How does an antibody grip a surface that is mostly polar? The target, a DUF1330 domain-containing protein, offers a site where helices, strands and loops display several acidic side chains, a few basic ones and little hydrophobic surface. Burying polar groups strips away their water, so a binder has to offer suitable partners in return.

Target sequence: MKKSKSKVQNMKKGYLIVRINISDTELFKQYPPLSTKAVEKFGGKYLIRGGTFEVVEGKWPAERTTVVEFESFDKAKEFYNSLEYNEAKKVRQESADTDFILIEGY

Starting antibody Fv: VH: QVQLVQSGAEVKKPGASVKVSCKGSGYTFTSHAVHWVRQAPGQRLEWIGEIFVLLDKPRYNQKFKGRVTLTVDISASTAYMELSSLRSEDTAVYYCARGQALIKGLDIWGQGTLVTVSS VL: DVVMTQSPLSLPVTPGEPASISCRSSQSLLLGGRNNYLNWYLQKPGQSPQLLIYGGSNRFSGVPDRFSGSGSGTDFTLKISRVEAEDVGVYYCMQKLQGIVTFGQGTKVEIK

The two are predicted to dock like this:
Amino acid sequence: MKKSKSKVQNMKKGYLIVRINISDTELFKQYPPLSTKAVEKFGGKYLIRGGTFEVVEGKWPAERTTVVEFESFDKAKEFYNSLEYNEAKKVRQESADTDFILIEGY
Amino acid sequence: QVQLVQSGAEVKKPGASVKVSCKGSGYTFTSHAVHWVRQAPGQRLEWIGEIFVLLDKPRYNQKFKGRVTLTVDISASTAYMELSSLRSEDTAVYYCARGQALIKGLDIWGQGTLVTVSS
Amino acid sequence: DVVMTQSPLSLPVTPGEPASISCRSSQSLLLGGRNNYLNWYLQKPGQSPQLLIYGGSNRFSGVPDRFSGSGSGTDFTLKISRVEAEDVGVYYCMQKLQGIVTFGQGTKVEIK
């Protein structure tokens, strides 16, 4: 019983956080449909997708910021390395300059 | 061992078409774009277009749009450039080049194909 | 269209001397304050072009360290610290932003 609760309470979410500068606007249009399909297959939830932002301190050298939540860090890693994401990944890499991290939630 | 090998020289009459092939080897063909660049005698390099192999999506320099067609045969790891309605001004060496993602440019070039257009 | 302008167009050099080539873009090539989408190529006599520098300042694999690139935004420089006989040829700058490629006019480097 405590093991079950402890396991559920220790199920930390996984996130991707991506800072995006679009280097090829026309090609980049191909990415969101592909990435959305892959994210949904792995149970991901878009928390932020190109939302308006303001730099209040420091630097945030990005045109777009995207945050996706997955049920775990391992699931986020499975998504990033999946065949389902592969096409989207290639399109993104050809059309945008990005900082792409996977990070474990609190 | 990464290389691009192009088809041989061509001599054409005005109004004809030419199709140049570019076979890639030593790398995953679908992971890169293929660019086409020409150089007329004594002139600068001139970009013709690219094809993003994975999506089979060409993009053209507007100067050539309507006369150039870029295609790929993934099973043969080969890209093609076809230029129609040839004129003497189209006499040039035609290169294919492998495009890298982001800032990395055109890292591998074919040997070039001389196309001569004369009446 | 992004216009790439090189200077000089002809550069006679003495072996062992430095050489410097300027490239100016009609538009900034610095994306997001991070990366410059500017490359340098050398075309030796009778050969295909070869990549020397990418991202304005990064040497491509196998390129001697006598070649260096600098600059950002609209103004870029290629330097050869000590020109060797094998460095002769035409040097091109190139931009690749928004999926459109534009070359400079070329700078012919020759001995003398």

All structures and binding effects here come from computational prediction, not from measurement. Numbering is sequential along each chain. Antibody residues are marked heavy-chain or light-chain, and unmarked residues belong to the target. Each candidate is built from and compared with the parent sequence, the best design up to that point.

What does light-chain R34V do in CDR-L1?

Prediction: Binding is computed to be far weaker. The arginine forms salt bridges with D97 and D99 and rests against P61, despite the nearby positive charge of R19. With valine, no reliable binding arrangement emerges. Both reach and charge are gone, so the loss cannot be assigned to charge alone.

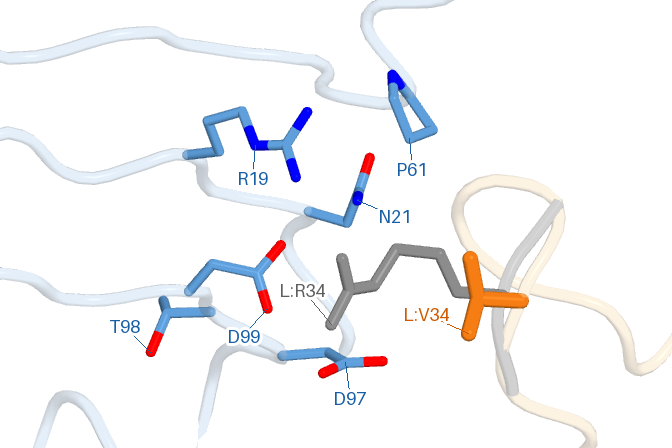
Light-chain R34V is overlaid on the parent pose near R19, P61, D97 and D99, with the old side chain gray, the new one orange and target residues blue. Each close-up shows one of several predicted models, with close polar atoms joined by dashes; some don't hold up in repeat predictions, and the text doesn't count them.

How does light-chain G99Y fare in CDR-L3?

Prediction: It is a much poorer predicted binder. The glycine only grazes D24, and the tyrosine candidate cannot be placed with confidence. A large ring may crowd the loop, or the backbone may need glycine's flexibility.

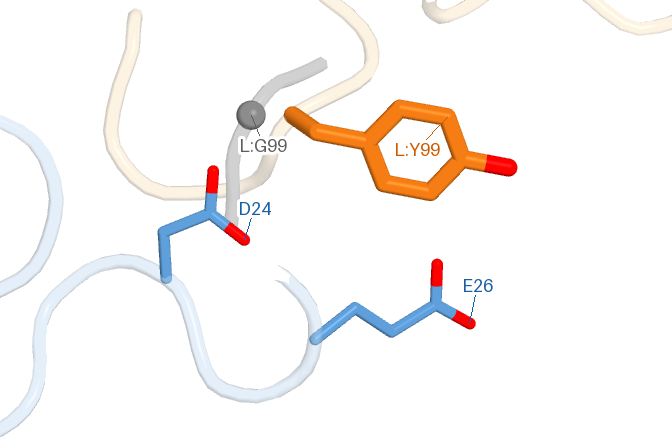
Light-chain G99Y is overlaid on the parent pose near D24 and E26.

What follows from light-chain Y37F in CDR-L1?

Prediction: The mutation is computed to be highly unfavorable. Tyrosine lies against S23, and removing just its hydroxyl leaves the complex poorly defined. This suggests that a polar group matters here, although the tyrosine shows no hydrogen bond to the target.

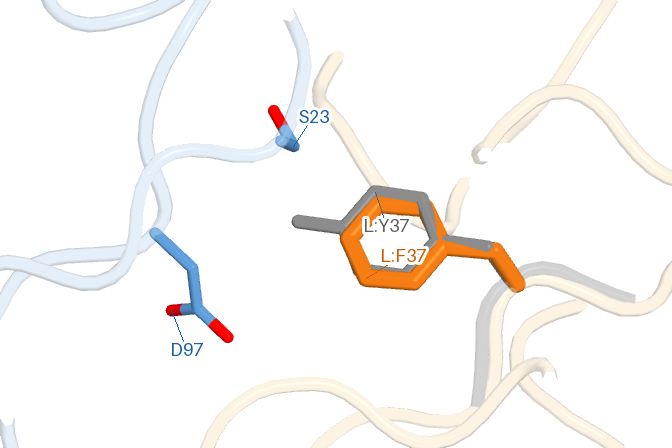
Light-chain Y37F is overlaid on the parent pose beside S23 and D97.

What about light-chain Q98L in CDR-L3?

Prediction: Predicted binding is far weaker, with no dependable pose. The glutamine touches D24, makes a backbone-to-backbone hydrogen bond with S23, and hydrogen-bonds to T25, including its backbone. Leucine's side chain cannot form hydrogen bonds, which probably leaves this target loop short of partners.

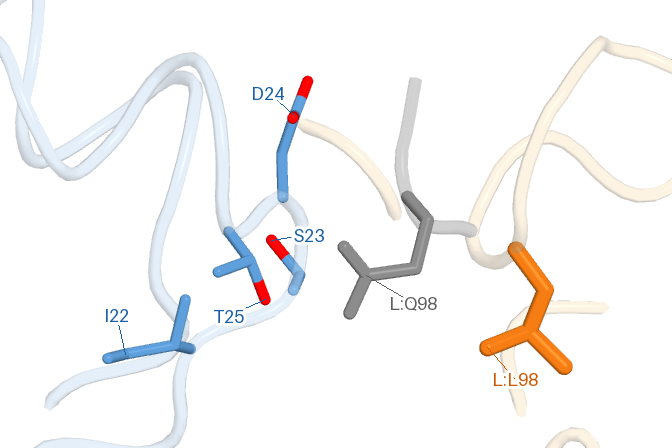
Light-chain Q98L is overlaid on the parent pose beside S23, D24 and T25.

What happens when heavy-chain F52K and R59S, in CDR-H2, join light-chain L31S in CDR-L1?

Prediction: The candidate is far inferior by the score, and its placement is uncertain. In the parent sequence, heavy-chain F52 packs against L27, V91 and E94, heavy-chain R59 pairs with D24, and light-chain L31 covers N21, I22 and S23. Two hydrophobic side chains and a salt bridge go together, so no single mutation can be blamed.

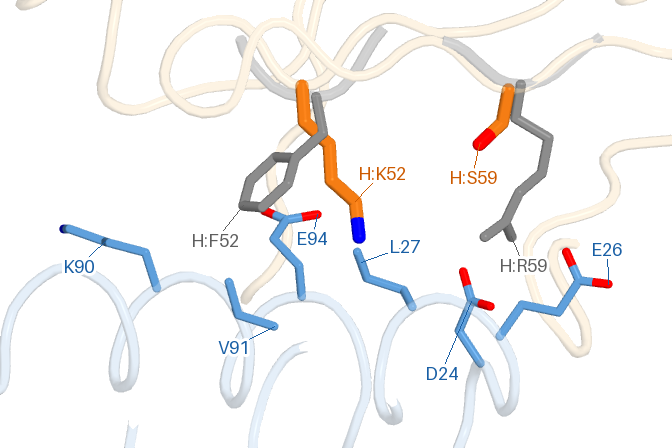
Heavy-chain F52K and R59S are overlaid on the parent pose near D24, L27, V91 and E94.

How do heavy-chain F52L and L55F combine with light-chain Y37L?

Prediction: Predicted binding is much weaker, and no convincing complex forms. Leucines replace the ring against L27, V91 and E94 and the tyrosine against S23, while heavy-chain L55, which meets Q30 and V91 from CDR-H2, grows bulkier. The missing hydroxyl may contribute, but the effects are not separated.

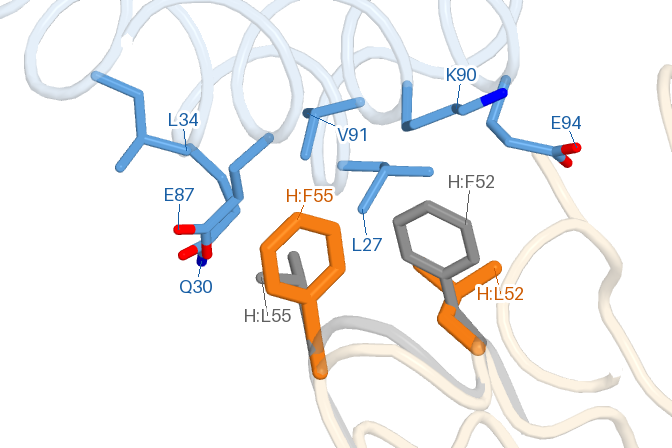
Heavy-chain L55F and F52L are overlaid on the parent pose near L27, Q30, V91 and E94.

What does heavy-chain F52Y do alone?

Prediction: It is computed to be strongly unfavorable, leaving no trustworthy pose. Phenylalanine covers L27 and V91, the main hydrophobic patch of the site. An added hydroxyl plausibly lacks either room or a hydrogen-bond partner there.

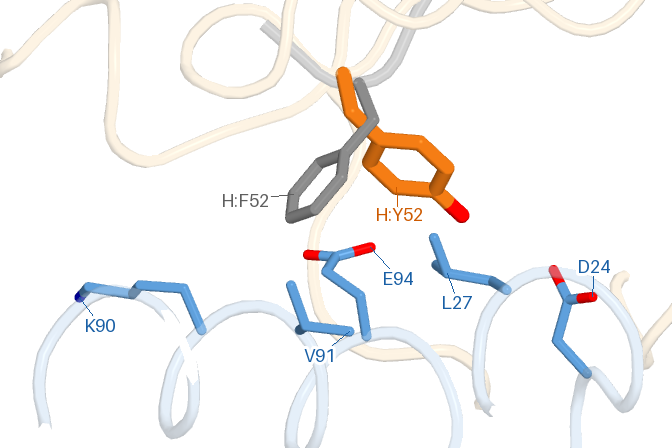
Heavy-chain F52Y is overlaid on the parent pose near L27, V91 and E94.

And heavy-chain R59H alone?

Prediction: This is a far poorer predicted binder. Arginine forms a salt bridge with D24, whereas the histidine candidate has no well-defined position on the target. Shorter and mostly neutral, histidine probably cannot sustain that pairing, which may also offset repulsion between D24 and heavy-chain E50.

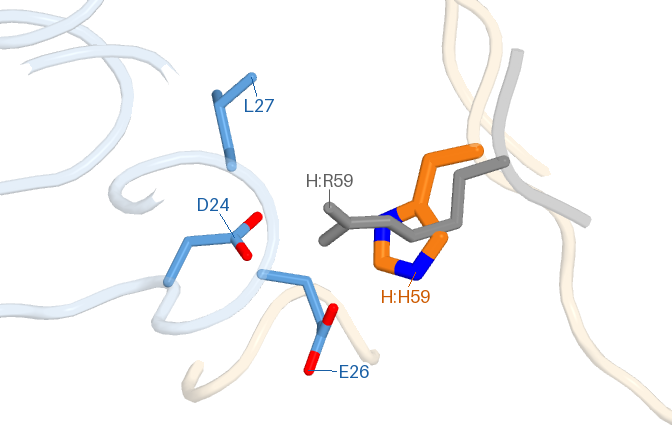
Heavy-chain R59H is shown with D24, E26 and L27.

What is the effect of light-chain Y37R?

Prediction: Predicted binding is far stronger, and this becomes the parent sequence. Where tyrosine simply leaned on S23, arginine hydrogen-bonds to it and forms a salt bridge with D97. In CDR-H3, heavy-chain L102 gains contact with Q93, and heavy-chain K104 gains hydrogen bonds to the backbones of Q93 and A96. Giving D97 a partner appears to outweigh the packing lost between heavy-chain L55 and Q30 and between light-chain L97 and S23.

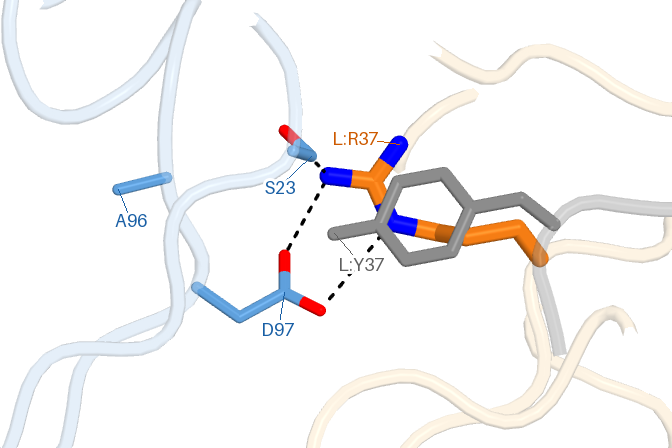
Light-chain Y37R is shown with S23, A96 and D97.

How does this parent sequence respond to light-chain Q98W?

Prediction: The candidate is inferior by the score. Tryptophan rests on S23 but gives up glutamine's hydrogen bonds to S23 and T25. Elsewhere, light-chain L31 loses I22 and heavy-chain L55 regains Q30. As with leucine, hydrophobic bulk seems a poor substitute for polar pairing.

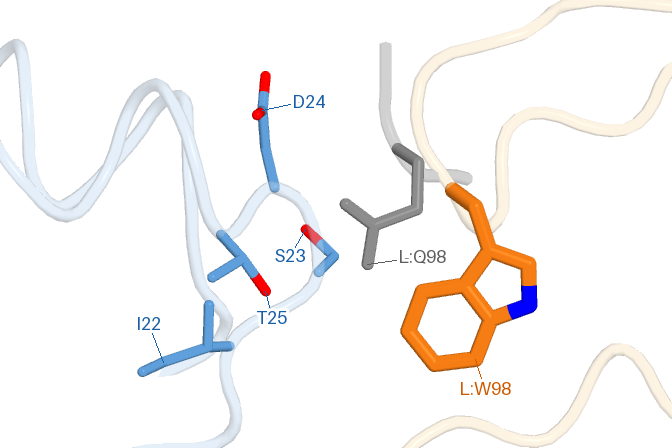
Light-chain Q98W is shown with I22, S23, D24 and T25.

What comes of heavy-chain L55H together with light-chain R34F and Q98L?

Prediction: The combination is computed to be very unfavorable, with no reliable docking. Heavy-chain L55 only skims the target helices in the parent sequence, but the light-chain mutations remove the partners of D99 and T25. Light-chain Q98L was damaging alone, making it a likely contributor, though not necessarily the only one.

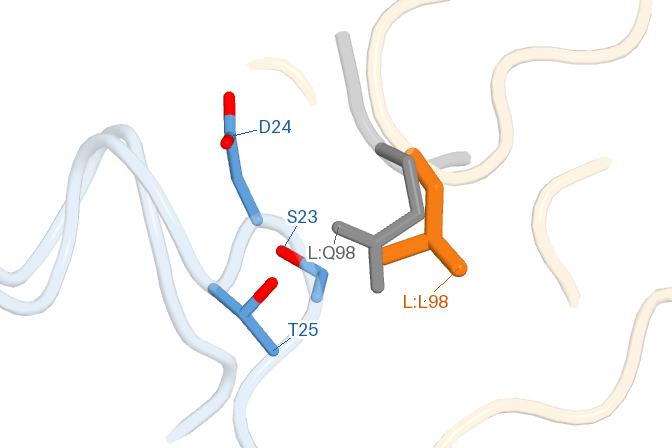
Light-chain Q98L is overlaid on the parent pose near S23, D24 and T25.

What does light-chain R37H change?

Prediction: Predicted binding is about the same, and the parent sequence keeps arginine. Histidine makes a hydrogen bond to D97 in place of the salt bridge and the bond to S23. Heavy-chain K104 also loses its links to Q93, A96 and D97. A polar partner for D97 may therefore suffice without a full positive charge.

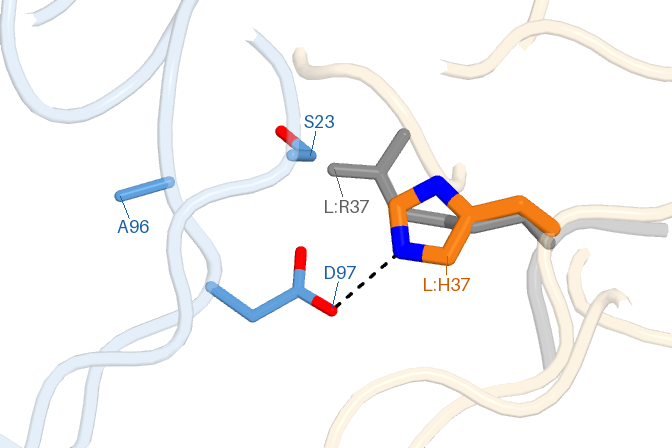
Light-chain R37H is shown with S23, A96 and D97.

How do heavy-chain F52W and A101H fare with light-chain G32Q?

Prediction: The candidate is far inferior by the score. Tryptophan keeps K90, V91 and E94 but loses L27. In CDR-H3, histidine extends alanine's contact with Q93 to K90 and E94, hydrogen-bonding to the latter. In CDR-L1, glutamine packs against N21, which glycine hardly reached, and heavy-chain L55 picks up Q30. Losing L27 may matter, but with so much gained, the contacts do not readily explain the drop.

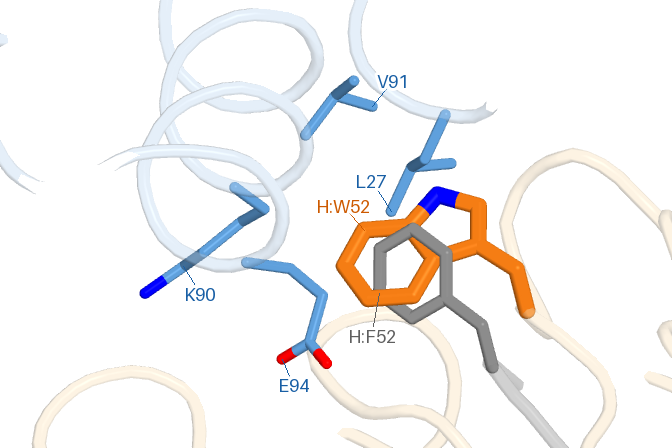
Heavy-chain F52W is shown with L27, K90, V91 and E94.

What about heavy-chain A33M in CDR-H1?

Prediction: It gives a better predicted binder and is carried forward. Alanine scarcely reaches E94, whereas methionine lies against it. E94 also loses a repulsive approach to heavy-chain E50 and a salt bridge with light-chain K96. The flexible side chain probably helps by filling a gap beside the helix.

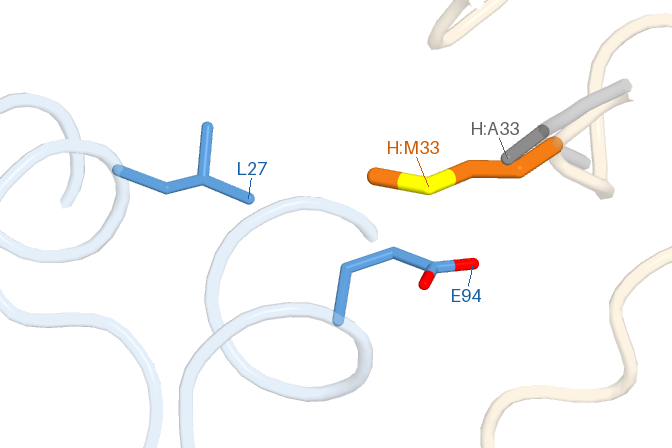
Heavy-chain A33M is shown with L27 and E94.

What does heavy-chain M33Y do at that same position?

Prediction: Predicted binding is far weaker. Tyrosine keeps E94 and adds L27, while heavy-chain L55 loses E87. These small shifts do not account for so large an effect, though a rigid ring may fit less easily than methionine.

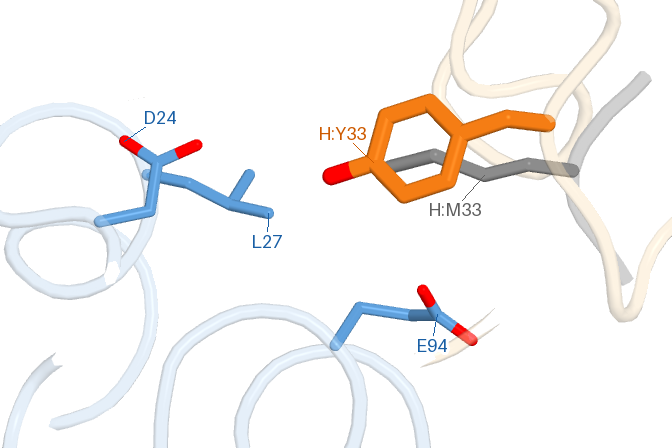
Heavy-chain M33Y is shown with D24, L27 and E94.

What results from heavy-chain S31D and G105A with light-chain R37K?

Prediction: The candidate is superior by the score, and all three mutations enter the parent sequence. In CDR-H1, aspartate packs against K90 and forms a salt bridge where serine only brushed it. Lysine keeps the bridge to D97 but drops the hydrogen bond to S23. Heavy-chain position 105, in CDR-H3, makes no lasting target contact before or after. The new charge pair is a plausible cause, but no candidate isolates it.

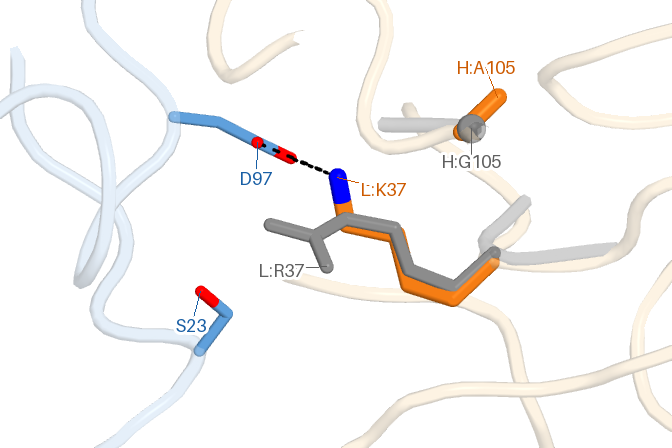
Light-chain R37K and heavy-chain G105A are shown with S23 and D97.

How does light-chain R34M compare?

Prediction: Predicted binding is essentially unchanged, so arginine stays. Methionine keeps the contact with P61 while shedding both the salt bridge to D99 and the repulsion from R19, and light-chain N35 stops packing against D97. The charge effects may cancel. Set beside valine, this suggests that length matters more than charge, although valine was tested in a different parent sequence.

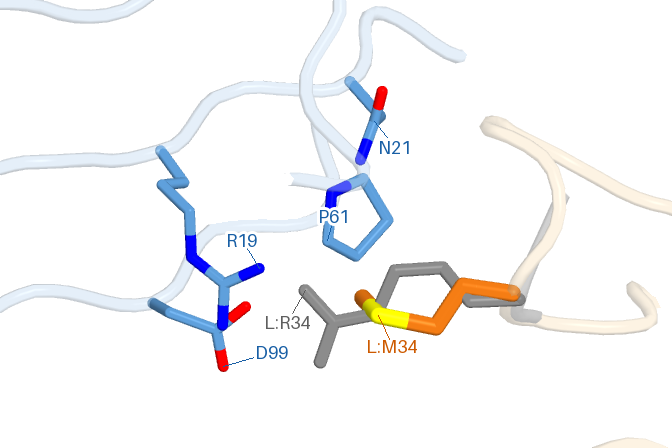
Light-chain R34M is shown with R19, N21, P61 and D99.

The best design overall carries heavy-chain S31D, A33M and G105A and light-chain Y37K. It is a far better predicted binder than the starting antibody, and its interface is modelled with confidence.

Final sequence: VH: QVQLVQSGAEVKKPGASVKVSCKGSGYTFTDHMVHWVRQAPGQRLEWIGEIFVLLDKPRYNQKFKGRVTLTVDISASTAYMELSSLRSEDTAVYYCARGQALIKALDIWGQGTLVTVSS VL: DVVMTQSPLSLPVTPGEPASISCRSSQSLLLGGRNNKLNWYLQKPGQSPQLLIYGGSNRFSGVPDRFSGSGSGTDFTLKISRVEAEDVGVYYCMQKLQGIVTFGQGTKVEIK

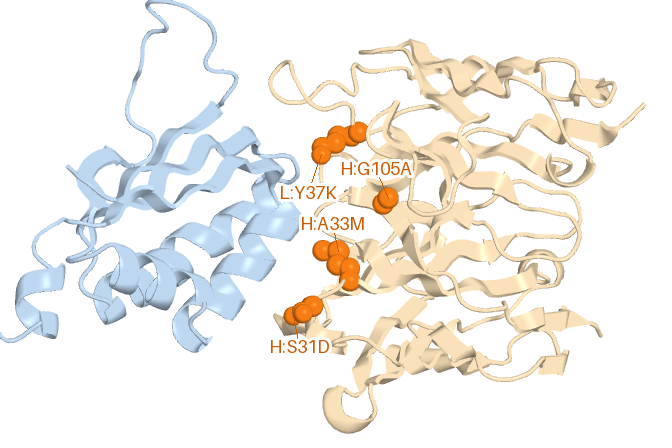
The whole final complex shows the target in pale blue, the antibody in pale orange and the side chains that differ from the start as orange spheres.

What, then, does this target want? On the light chain, the predictions favor a positive or hydrogen-bonding partner for D97 at position 37 (lysine, arginine or histidine), glutamine at 98 to pair with S23 and T25, and a long, flexible side chain at 34 that reaches P61. On the heavy chain, they favor phenylalanine at 52 over L27 and V91, arginine at 59 opposite D24, and methionine at 33 against E94. Aspartate at heavy-chain 31, facing K90, has support only as part of a combination.

The predictions argue against tyrosine at heavy-chain 33 or 52 and histidine at heavy-chain 59. On the light chain they disfavor valine at 34, phenylalanine at 37, hydrophobic replacements at 98 and tyrosine in place of glycine at 99. Across the site, they favor side chains matched in reach and polarity over those that merely touch more of the target.